# Side-chain substitutions in a nanobody against YdhL

The target is the Fe-S protein YdhL (DUF1289 family) from Comamonadaceae.

Target sequence: MTEQVDKPVELPVASPAPLAARTKQVRVTGAFAADYADIVPSPCVSLCKMNADRSHCIGCYRSIDEIRAWSKADTAERQQIWLQALGRAGLGTNGRPLLPTV

Starting nanobody, numbered sequentially: DVQLVESGGGLVQAGGSLRLSCAASGFTSKIILMFWGRQAPGKGREWVSGIVGSGKTTFYASSVKGRFTISRDNAKNTLYLQMNNLKPEDTALYYCATLALVKPADLELYAYWGQGTQVTVSS

Predicted complex (target, then binder):
């Protein structure tokens, strides 16, 4: 199956670039392997400000509930939070855009 | 095969309303996020609204917040966008998209897109 990803997503005022860089750092640790068993580093990029509808942080793209859950989350739960944050930011786990801008 | 099929577009006067639907089928992978995007003629694509796979969290572009509402019907595996108080600048091809976990060993996300449904708002 070949999926054509030719429709870019224009994200809100927040920029995904800090999260993209953080994702690449975290990927190097092996944290995006399903059999990873250590502490998953957080997506925090020290930009702790919510977007206009308060659905997510403009830096790490986590929801308030995901930020609150992080400290008690196990490895699989932290990986799930990462995937949801990356999805909101339009990024893959390699830190690259899933949807290039035209 | 994964399919995303949009419907509900059309011609509407400014101030009017439309409800878009996106029927999703063929997914064998975990859905992480579903969202609506749009593209006006001669312009780049714009992110409109999204909902996480669990349904717990929705998010909106500032240009549509308060006017548009995203929702899901899990039984029908269908994503909706209720668009109220439509403006001429909302004129665009609206498409739905799904981010799914396609290679779970490497936590790899992949984006699937529908063909889009045209919304035209006349002044």
């Amino acid at each position: 199956m070949t999926e054509q990803v030719d429709k870019p997503v224009e994200l809100p005022v927040a920029s995904p670039a800090p999260l993209a860089a953080r994702t690449k750092q975290v990927r190097v640790t092996g944290a995006f392997a399903a059999d990873y068993a250590d502490i998953v580093p957080s997506p925090c990029v020290s930009l702790c400000k919510m977007n206009a509808d308060r659905s997510h942080c403009i830096g790490c793209y986590r929801s308030i509930d995901e930020i609150r859950a992080w400290s008690k989350a196990d490895t699989a739960e932290r990986q799930q939070i990462w995937l949801q944050a990356l999805g909101r930011a339009g990024l893959g786990t390699n830190g690259r855009p899933l949807l290039p801008t035209v | 095969d994964v399919q995303l099929v949009e419907s509900g577009g059309g011609l509407v006067q400014a101030g009017g309303s439309l409800r878009l639907s996106c029927a999703a089928s063929g997914f064998t992978s975990k859905i992480i996020l579903m969202f609506w995007g749009r593209q006006a003629p001669g312009k780049g694509r714009e992110w409109v609204s999204g909902i996480v796979g669990s349904g717990k969290t929705t998010f909106y572009a500032s240009s549509v917040k308060g006017r548009f509402t995203i929702s899901r019907d899990n039984a029908k595996n269908t994503l909706y966008l209720q668009m109220n108080n439509l403006k001429p600048e909302d004129t665009a091809l609206y498409y739905c998209a799904t981010l799914a976990l396609v290679k779970p060993a490497d936590l790899e996300l992949y984006a699937y897109w529908g063909q889009g449904t045209q919304v035209t708002v006349s002044s």

All structures and binding outcomes here are computational estimates, and none has been measured.

## CDR3 and its neighbouring loops

Due to D106V, in CDR3, the predicted interaction is reinforced. Asp106 only grazes target Phe32 and Thr93, and valine adds an equally light contact with target Ala33. A nonpolar side chain may suit this partly hydrophobic patch better than a charge. The variant becomes the baseline, the best design so far, on which substitutions are made until another surpasses it.

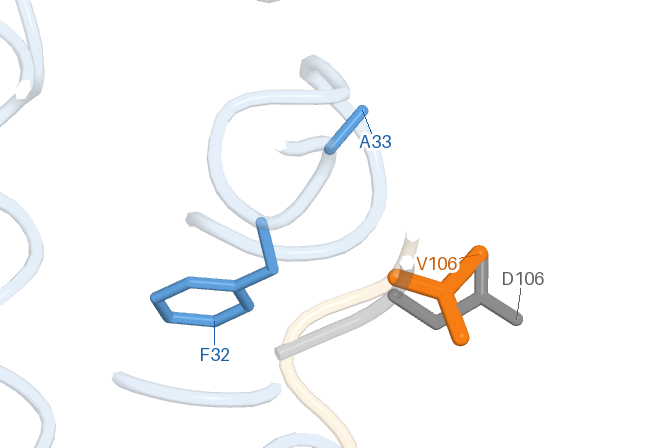
D106V, with the old side chain in gray, the new one in orange, and target Phe32 and Ala33 in blue. Throughout, dashed lines are the polar contacts of just the one model drawn; the discussion ignores those that don't recur across predictions.

If I32L/V106D/L107F were made, binding would probably be severely compromised. In the baseline, Ile32 of CDR1 rests on target Leu83 and Gln84, and Leu107 on target Phe32 and Gln79; the variant cannot be placed reliably. Since the starting design accommodates Asp106, the reshaped hydrophobic side chains are the likelier cause.

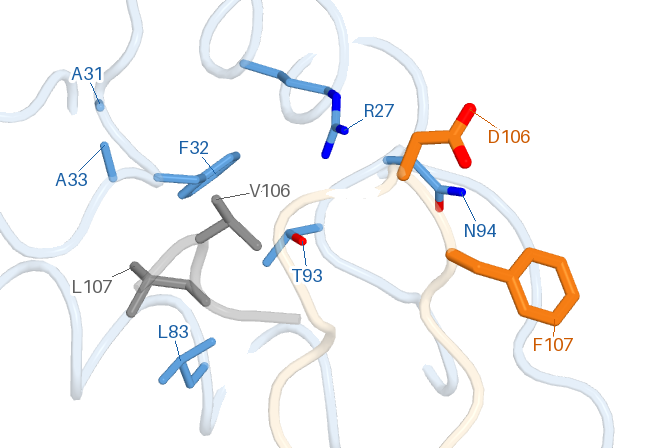
L107F and V106D, overlaid on the earlier pose, near target Phe32, Leu83 and Thr93.

The predicted affinity of the L107Y variant comes out far behind the baseline. Besides its packing, Leu107 makes a backbone hydrogen bond to target Thr93. No dependable binding mode remains with tyrosine, suggesting that its larger, hydroxyl-bearing ring does not fit here.

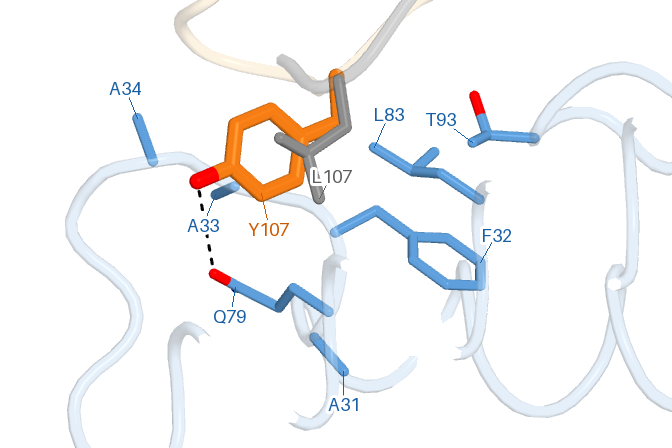
L107Y beside target Phe32, Gln79 and Thr93.

Due to F59Q/L99N/L101F, the modelled interaction is badly undermined. Baseline Phe59, in CDR2, lies against target Arg88, while in CDR3 Leu99 meets target Gly87 and Leu98, and Leu101 meets target Leu83. The variant's placement is uncertain. A polar asparagine in a nonpolar contact could be responsible, but this step does not isolate it.

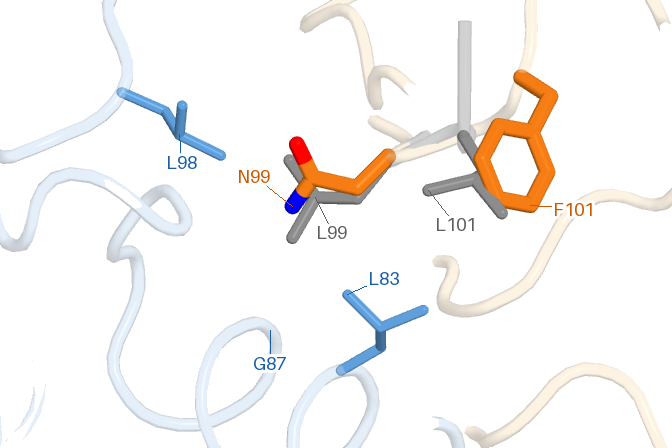
L99N and L101F, overlaid on the earlier pose, with target Leu83, Gly87 and Leu98.

With K30T/L101T/L107I, binding would probably be much weaker. Threonine is likely too short to keep the hydrogen bond from binder Lys30 to target Gln80, and two packing leucines become β-branched residues. Any of these could explain why no clear complex emerges.

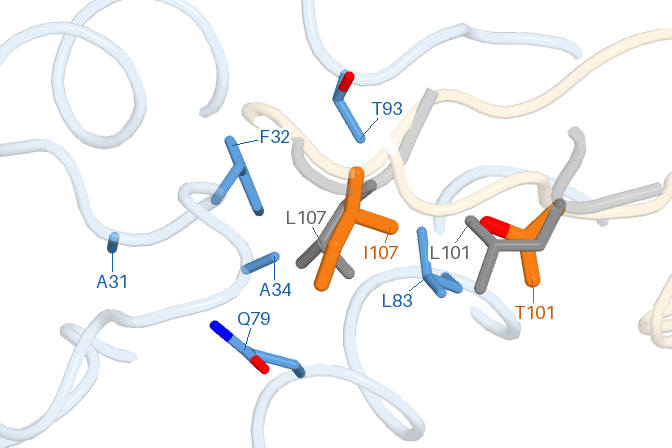
L107I and L101T near target Phe32, Gln79 and Leu83.

The computed affinity of K30F/L99E/Y112R falls far below the baseline. Binder Tyr112 has no steady contact to lose, but Phe30 cannot reproduce the bond to target Gln80, and Glu99 would bring a charge towards target Leu98. Both plausibly contribute to the unresolved pose.

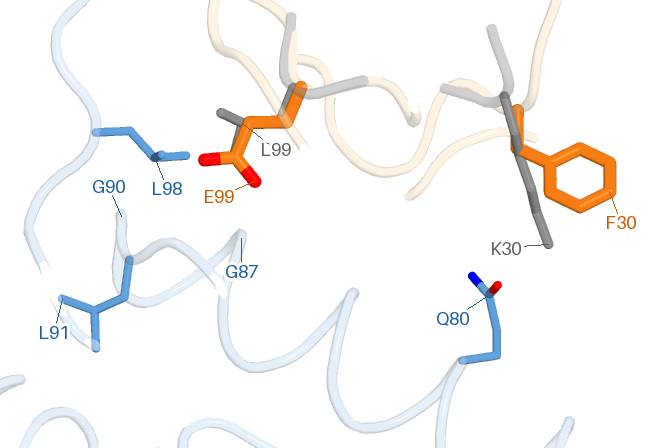
L99E and K30F, overlaid on the earlier pose, with target Gln80, Gly87 and Leu98.

Due to A111S, the predicted interaction is undermined, though less severely. Ala111, in CDR3, only brushes target Leu98 and Leu99, yet serine leaves the pose in doubt. A hydroxyl may be unwelcome beside two leucines, although such light contacts explain little.

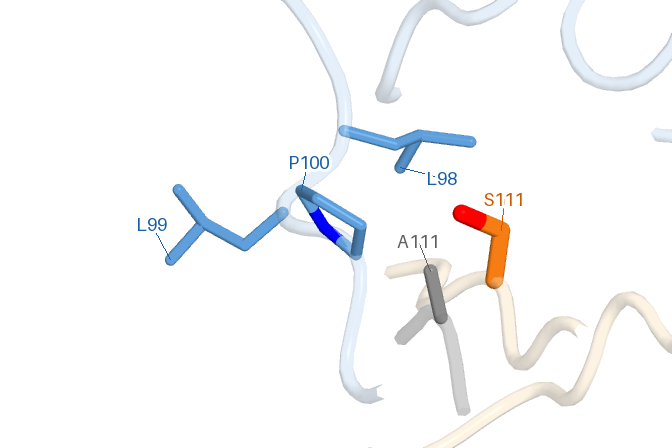
A111S beside target Leu98, Leu99 and Pro100.

If L99E were made alone, binding would probably be severely compromised. Binder Leu99 covers target Gly87 and Leu98, neither of which offers a countercharge. Burying a carboxylate there is presumably costly, and this substitution suffices to lose a defined pose.

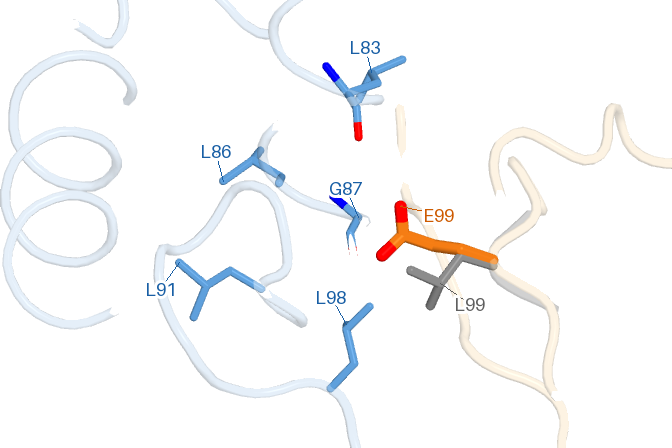
L99E, overlaid on the earlier pose, among target Leu86, Gly87, Leu91 and Leu98.

The expected affinity of L33G/F59R/L107V comes out far behind. Glycine removes the CDR1 side chain that rests on target Gly87, Arg59 would face the like charge of target Arg88, and Val107 has less reach towards target Phe32. Their effects cannot be separated, and the binder has no convincing placement.

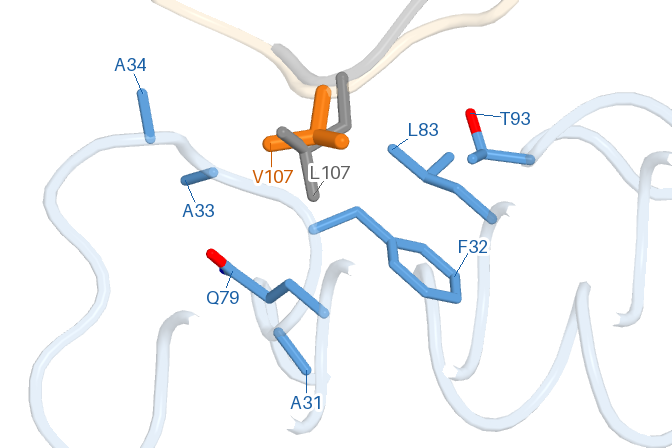
L107V near target Phe32, Gln79 and Thr93.

## Contacts around target Gln84 to Arg88

Due to F59Q, the predicted interaction is reinforced. Glutamine lies against target Arg88 as phenylalanine does, but the pose shifts and binder Tyr112 gains a contact with target Thr101. The benefit may come from this repositioning or from a more polar neighbour for the arginine. The earlier loss with F59Q/L99N/L101F therefore probably stems from its CDR3 substitutions. Gln59 joins Val106 in the baseline.

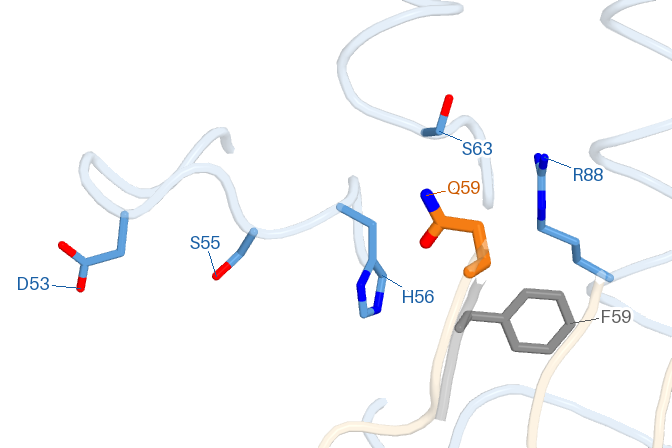
F59Q with target Ser55, Ser63 and Arg88.

If V52S/Q59Y/Y110E were made, binding would probably be greatly impaired. Baseline Val52, Gln59 and Tyr110 contact target Gln84, Arg88 and Thr101, respectively. The variant settles into no reliable orientation, perhaps because serine and glutamate supply less nonpolar surface, although the tyrosine may also contribute.

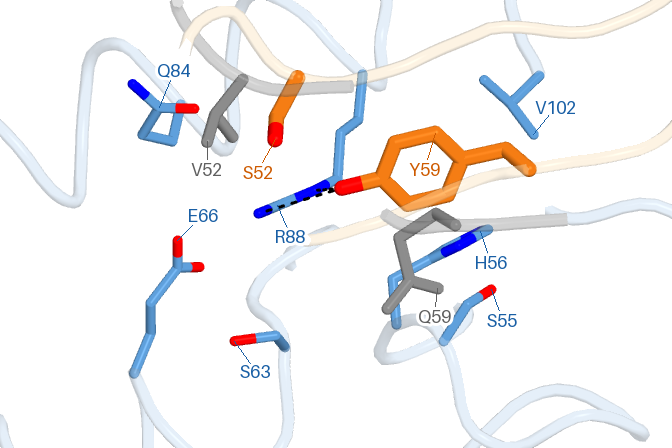
Q59Y and V52S near target Ser55, Gln84 and Arg88.

The predicted affinity of L99Q trails the baseline by a wide margin. Packing against target Gly87 and Leu98 gives way to an uncertain pose. Because glutamine is neutral, polarity itself, and not only charge, appears unsuitable at binder position 99.

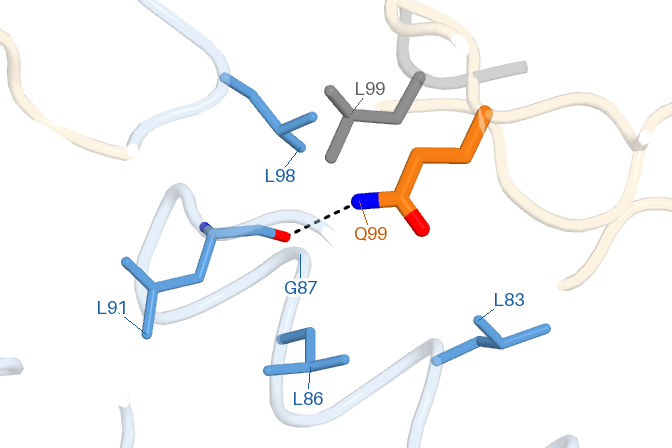
L99Q among target Leu86, Gly87, Leu91 and Leu98.

Due to L33A/V52S/P104T, the modelled interaction is sharply weakened. In this baseline, Leu33 spans target Gly87 and Arg88, Val52 meets target Gln84, and Pro104 of CDR3 just reaches target Ala34. Trimming two side chains that cover the target helix may be why no clear complex results.

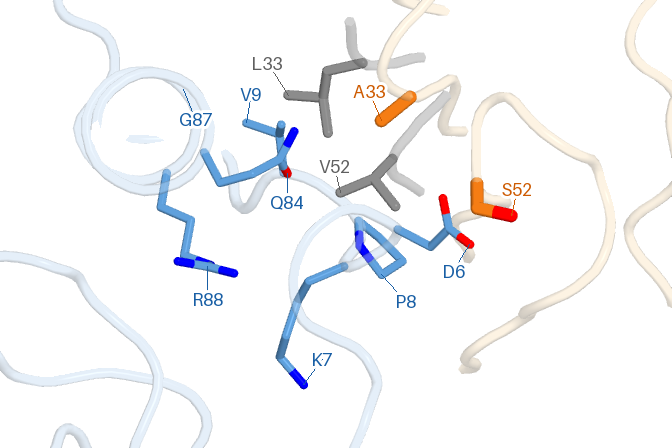
L33A and V52S with target Gln84, Gly87 and Arg88.

## The hydrophobic surface around target Leu83

With Q59T/P104M/L109W, binding would probably be severely compromised. Leu109, in CDR3, sits on target Leu83, where tryptophan may be too bulky. The binder's contacts with target Arg88 and Ala34 are also affected, so the ill-defined pose cannot be assigned to one substitution.

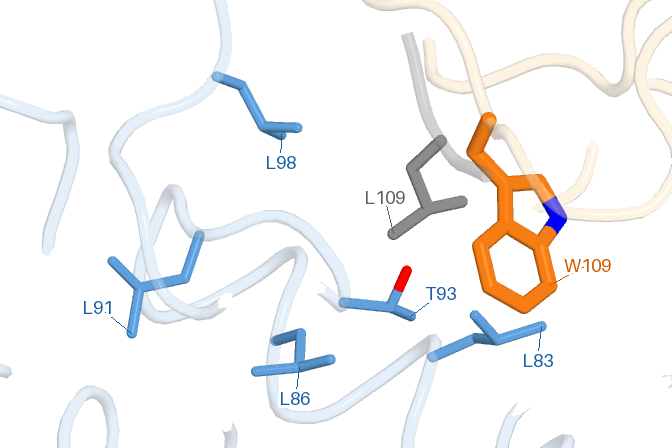
L109W, overlaid on the earlier pose, near target Leu83, Leu86 and Leu98.

The computed affinity of I32V/L101A/L107F comes out far behind. Binder Ile32 and Leu101 both touch target Leu83 and both are shortened, while position 107 again receives a ring. The lack of a trustworthy pose is consistent with lost packing, crowding or both.

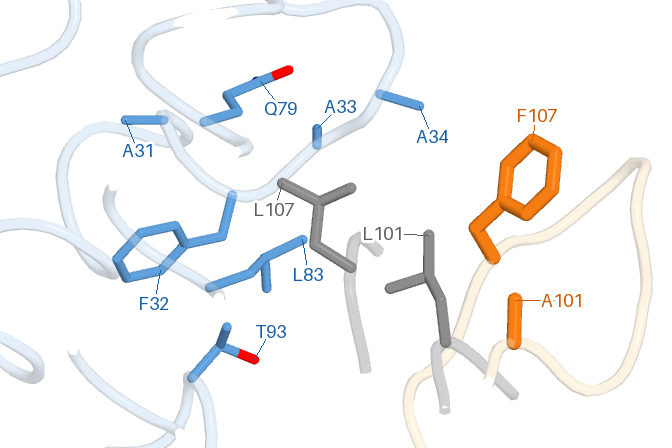
L107F and L101A, overlaid on the earlier pose, with target Phe32, Gln79 and Leu83.

Due to L33M/L99I/L109M, the predicted interaction is reinforced. Binder Met33 and Ile99 keep their predecessors' partners, whereas Met109 extends beyond target Leu83 to Leu86 and Leu98. Binder Leu107 gains a contact with target Leu83 as Leu101 loses one. The reach of a flexible methionine into this leucine cluster is a plausible explanation, though it is not tested alone. All three substitutions enter the baseline.

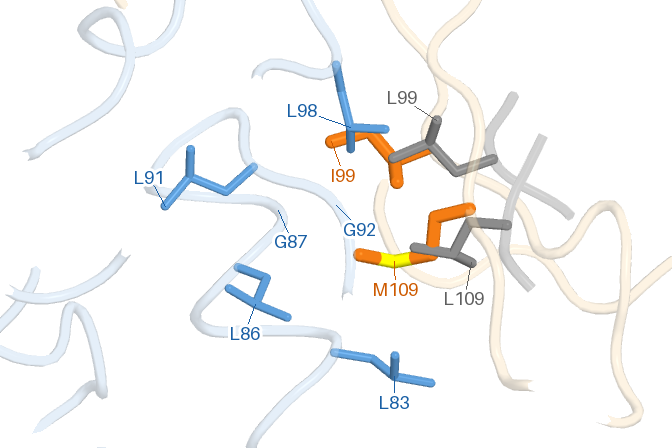
L109M and L99I among target Leu83, Leu86, Gly87 and Leu98.

If M109F were made, binding would probably be far weaker. Methionine's fit against target Leu83, Leu86 and Leu98 is replaced by an unresolved pose. Phenylalanine is also hydrophobic, so shape is the likely obstacle, in keeping with the variant containing Trp109.

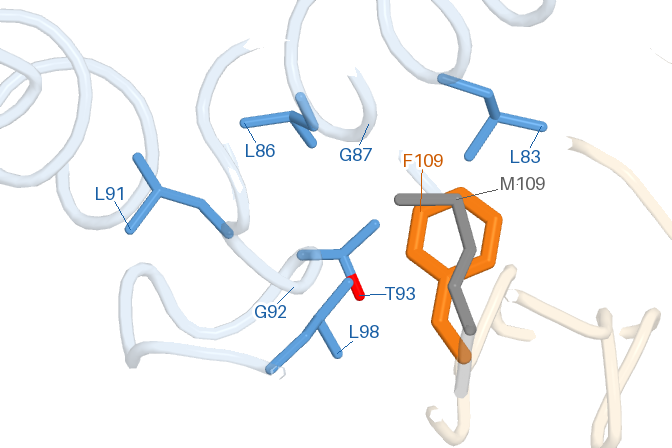
M109F beside target Leu83, Leu86 and Leu98.

## CDR2 and the target's C-terminal segment

The predicted affinity of T57D/Q59F/I99L, set against the baseline, comes out ahead. Thr57, in CDR2, has no steady partner, whereas Asp57 forms a hydrogen bond to target Ser63 and a salt bridge with target Arg88. These may offset the nearby like charges of target Asp65 and Glu66.

The pose also shifts. Where Gln59 meets target Ser55 and Arg88, the restored Phe59 lies on target Val102. Binder Leu99 keeps isoleucine's contact with target Leu98 but exchanges target Gly87 for target Leu99. Binder Phe35 now reaches target Val102, and framework Trp47 rests on target Leu99 while hydrogen-bonding to the backbone of target Pro100. Aspartate may favor an orientation that gives phenylalanine a nonpolar partner, but no substitution is isolated here, and all three are kept.

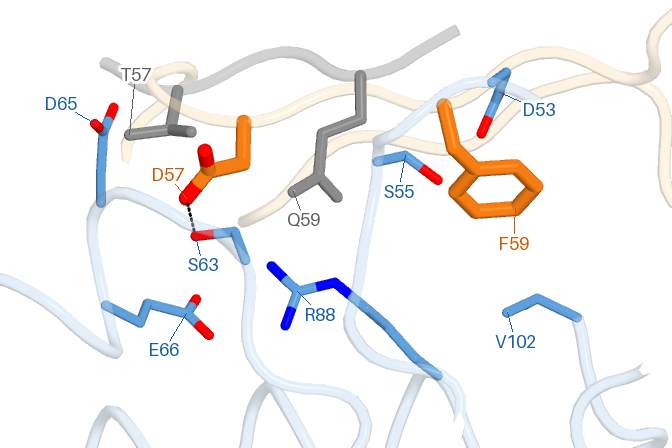
Q59F and T57D with target Ser63, Asp65, Glu66, Arg88 and Val102.

## The interface as a whole

This variant is the best overall, with predicted binding far better than that of the starting design. Its net substitutions are L33M/T57D/D106V/L109M.

Final sequence: DVQLVESGGGLVQAGGSLRLSCAASGFTSKIIMMFWGRQAPGKGREWVSGIVGSGKDTFYASSVKGRFTISRDNAKNTLYLQMNNLKPEDTALYYCATLALVKPAVLEMYAYWGQGTQVTVSS

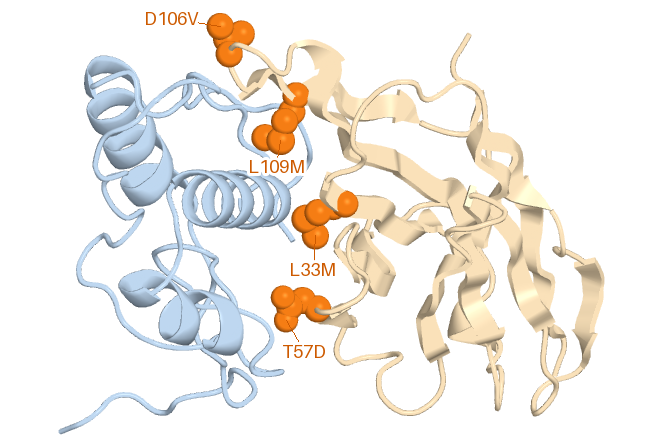
The final complex, with the target in pale blue, the binder in pale orange and the side chains that differ from the start as orange spheres.

The predictions favor a binder that covers the target's Leu83 to Arg88 helical surface and adjoining loops with aliphatic side chains. The clearest preferences are leucine or isoleucine at binder position 99, leucine at 107 and methionine or leucine at 109, with valine at 106 and alanine at 111 on the margins. Binder Ile32, Met33, Val52 and Leu101 complete this packing, although their support comes only from combined substitutions.

Around this core, the favored model has polar anchors: binder Lys30 to target Gln80, Asp57 to target Ser63 and Arg88, Tyr60 and Lys65 to target Asp53, and CDR3 backbone bonds to target Ala34 and Thr93. Binder aromatics Phe35, Trp47, Phe59 and Trp113 hold the target's C-terminal segment, though the preference at 59 seems to depend on the pose. The predictions argue against polar or charged residues at binder position 99, rings at 107 or 109, serine at 111, and shortening several helix-facing side chains at once.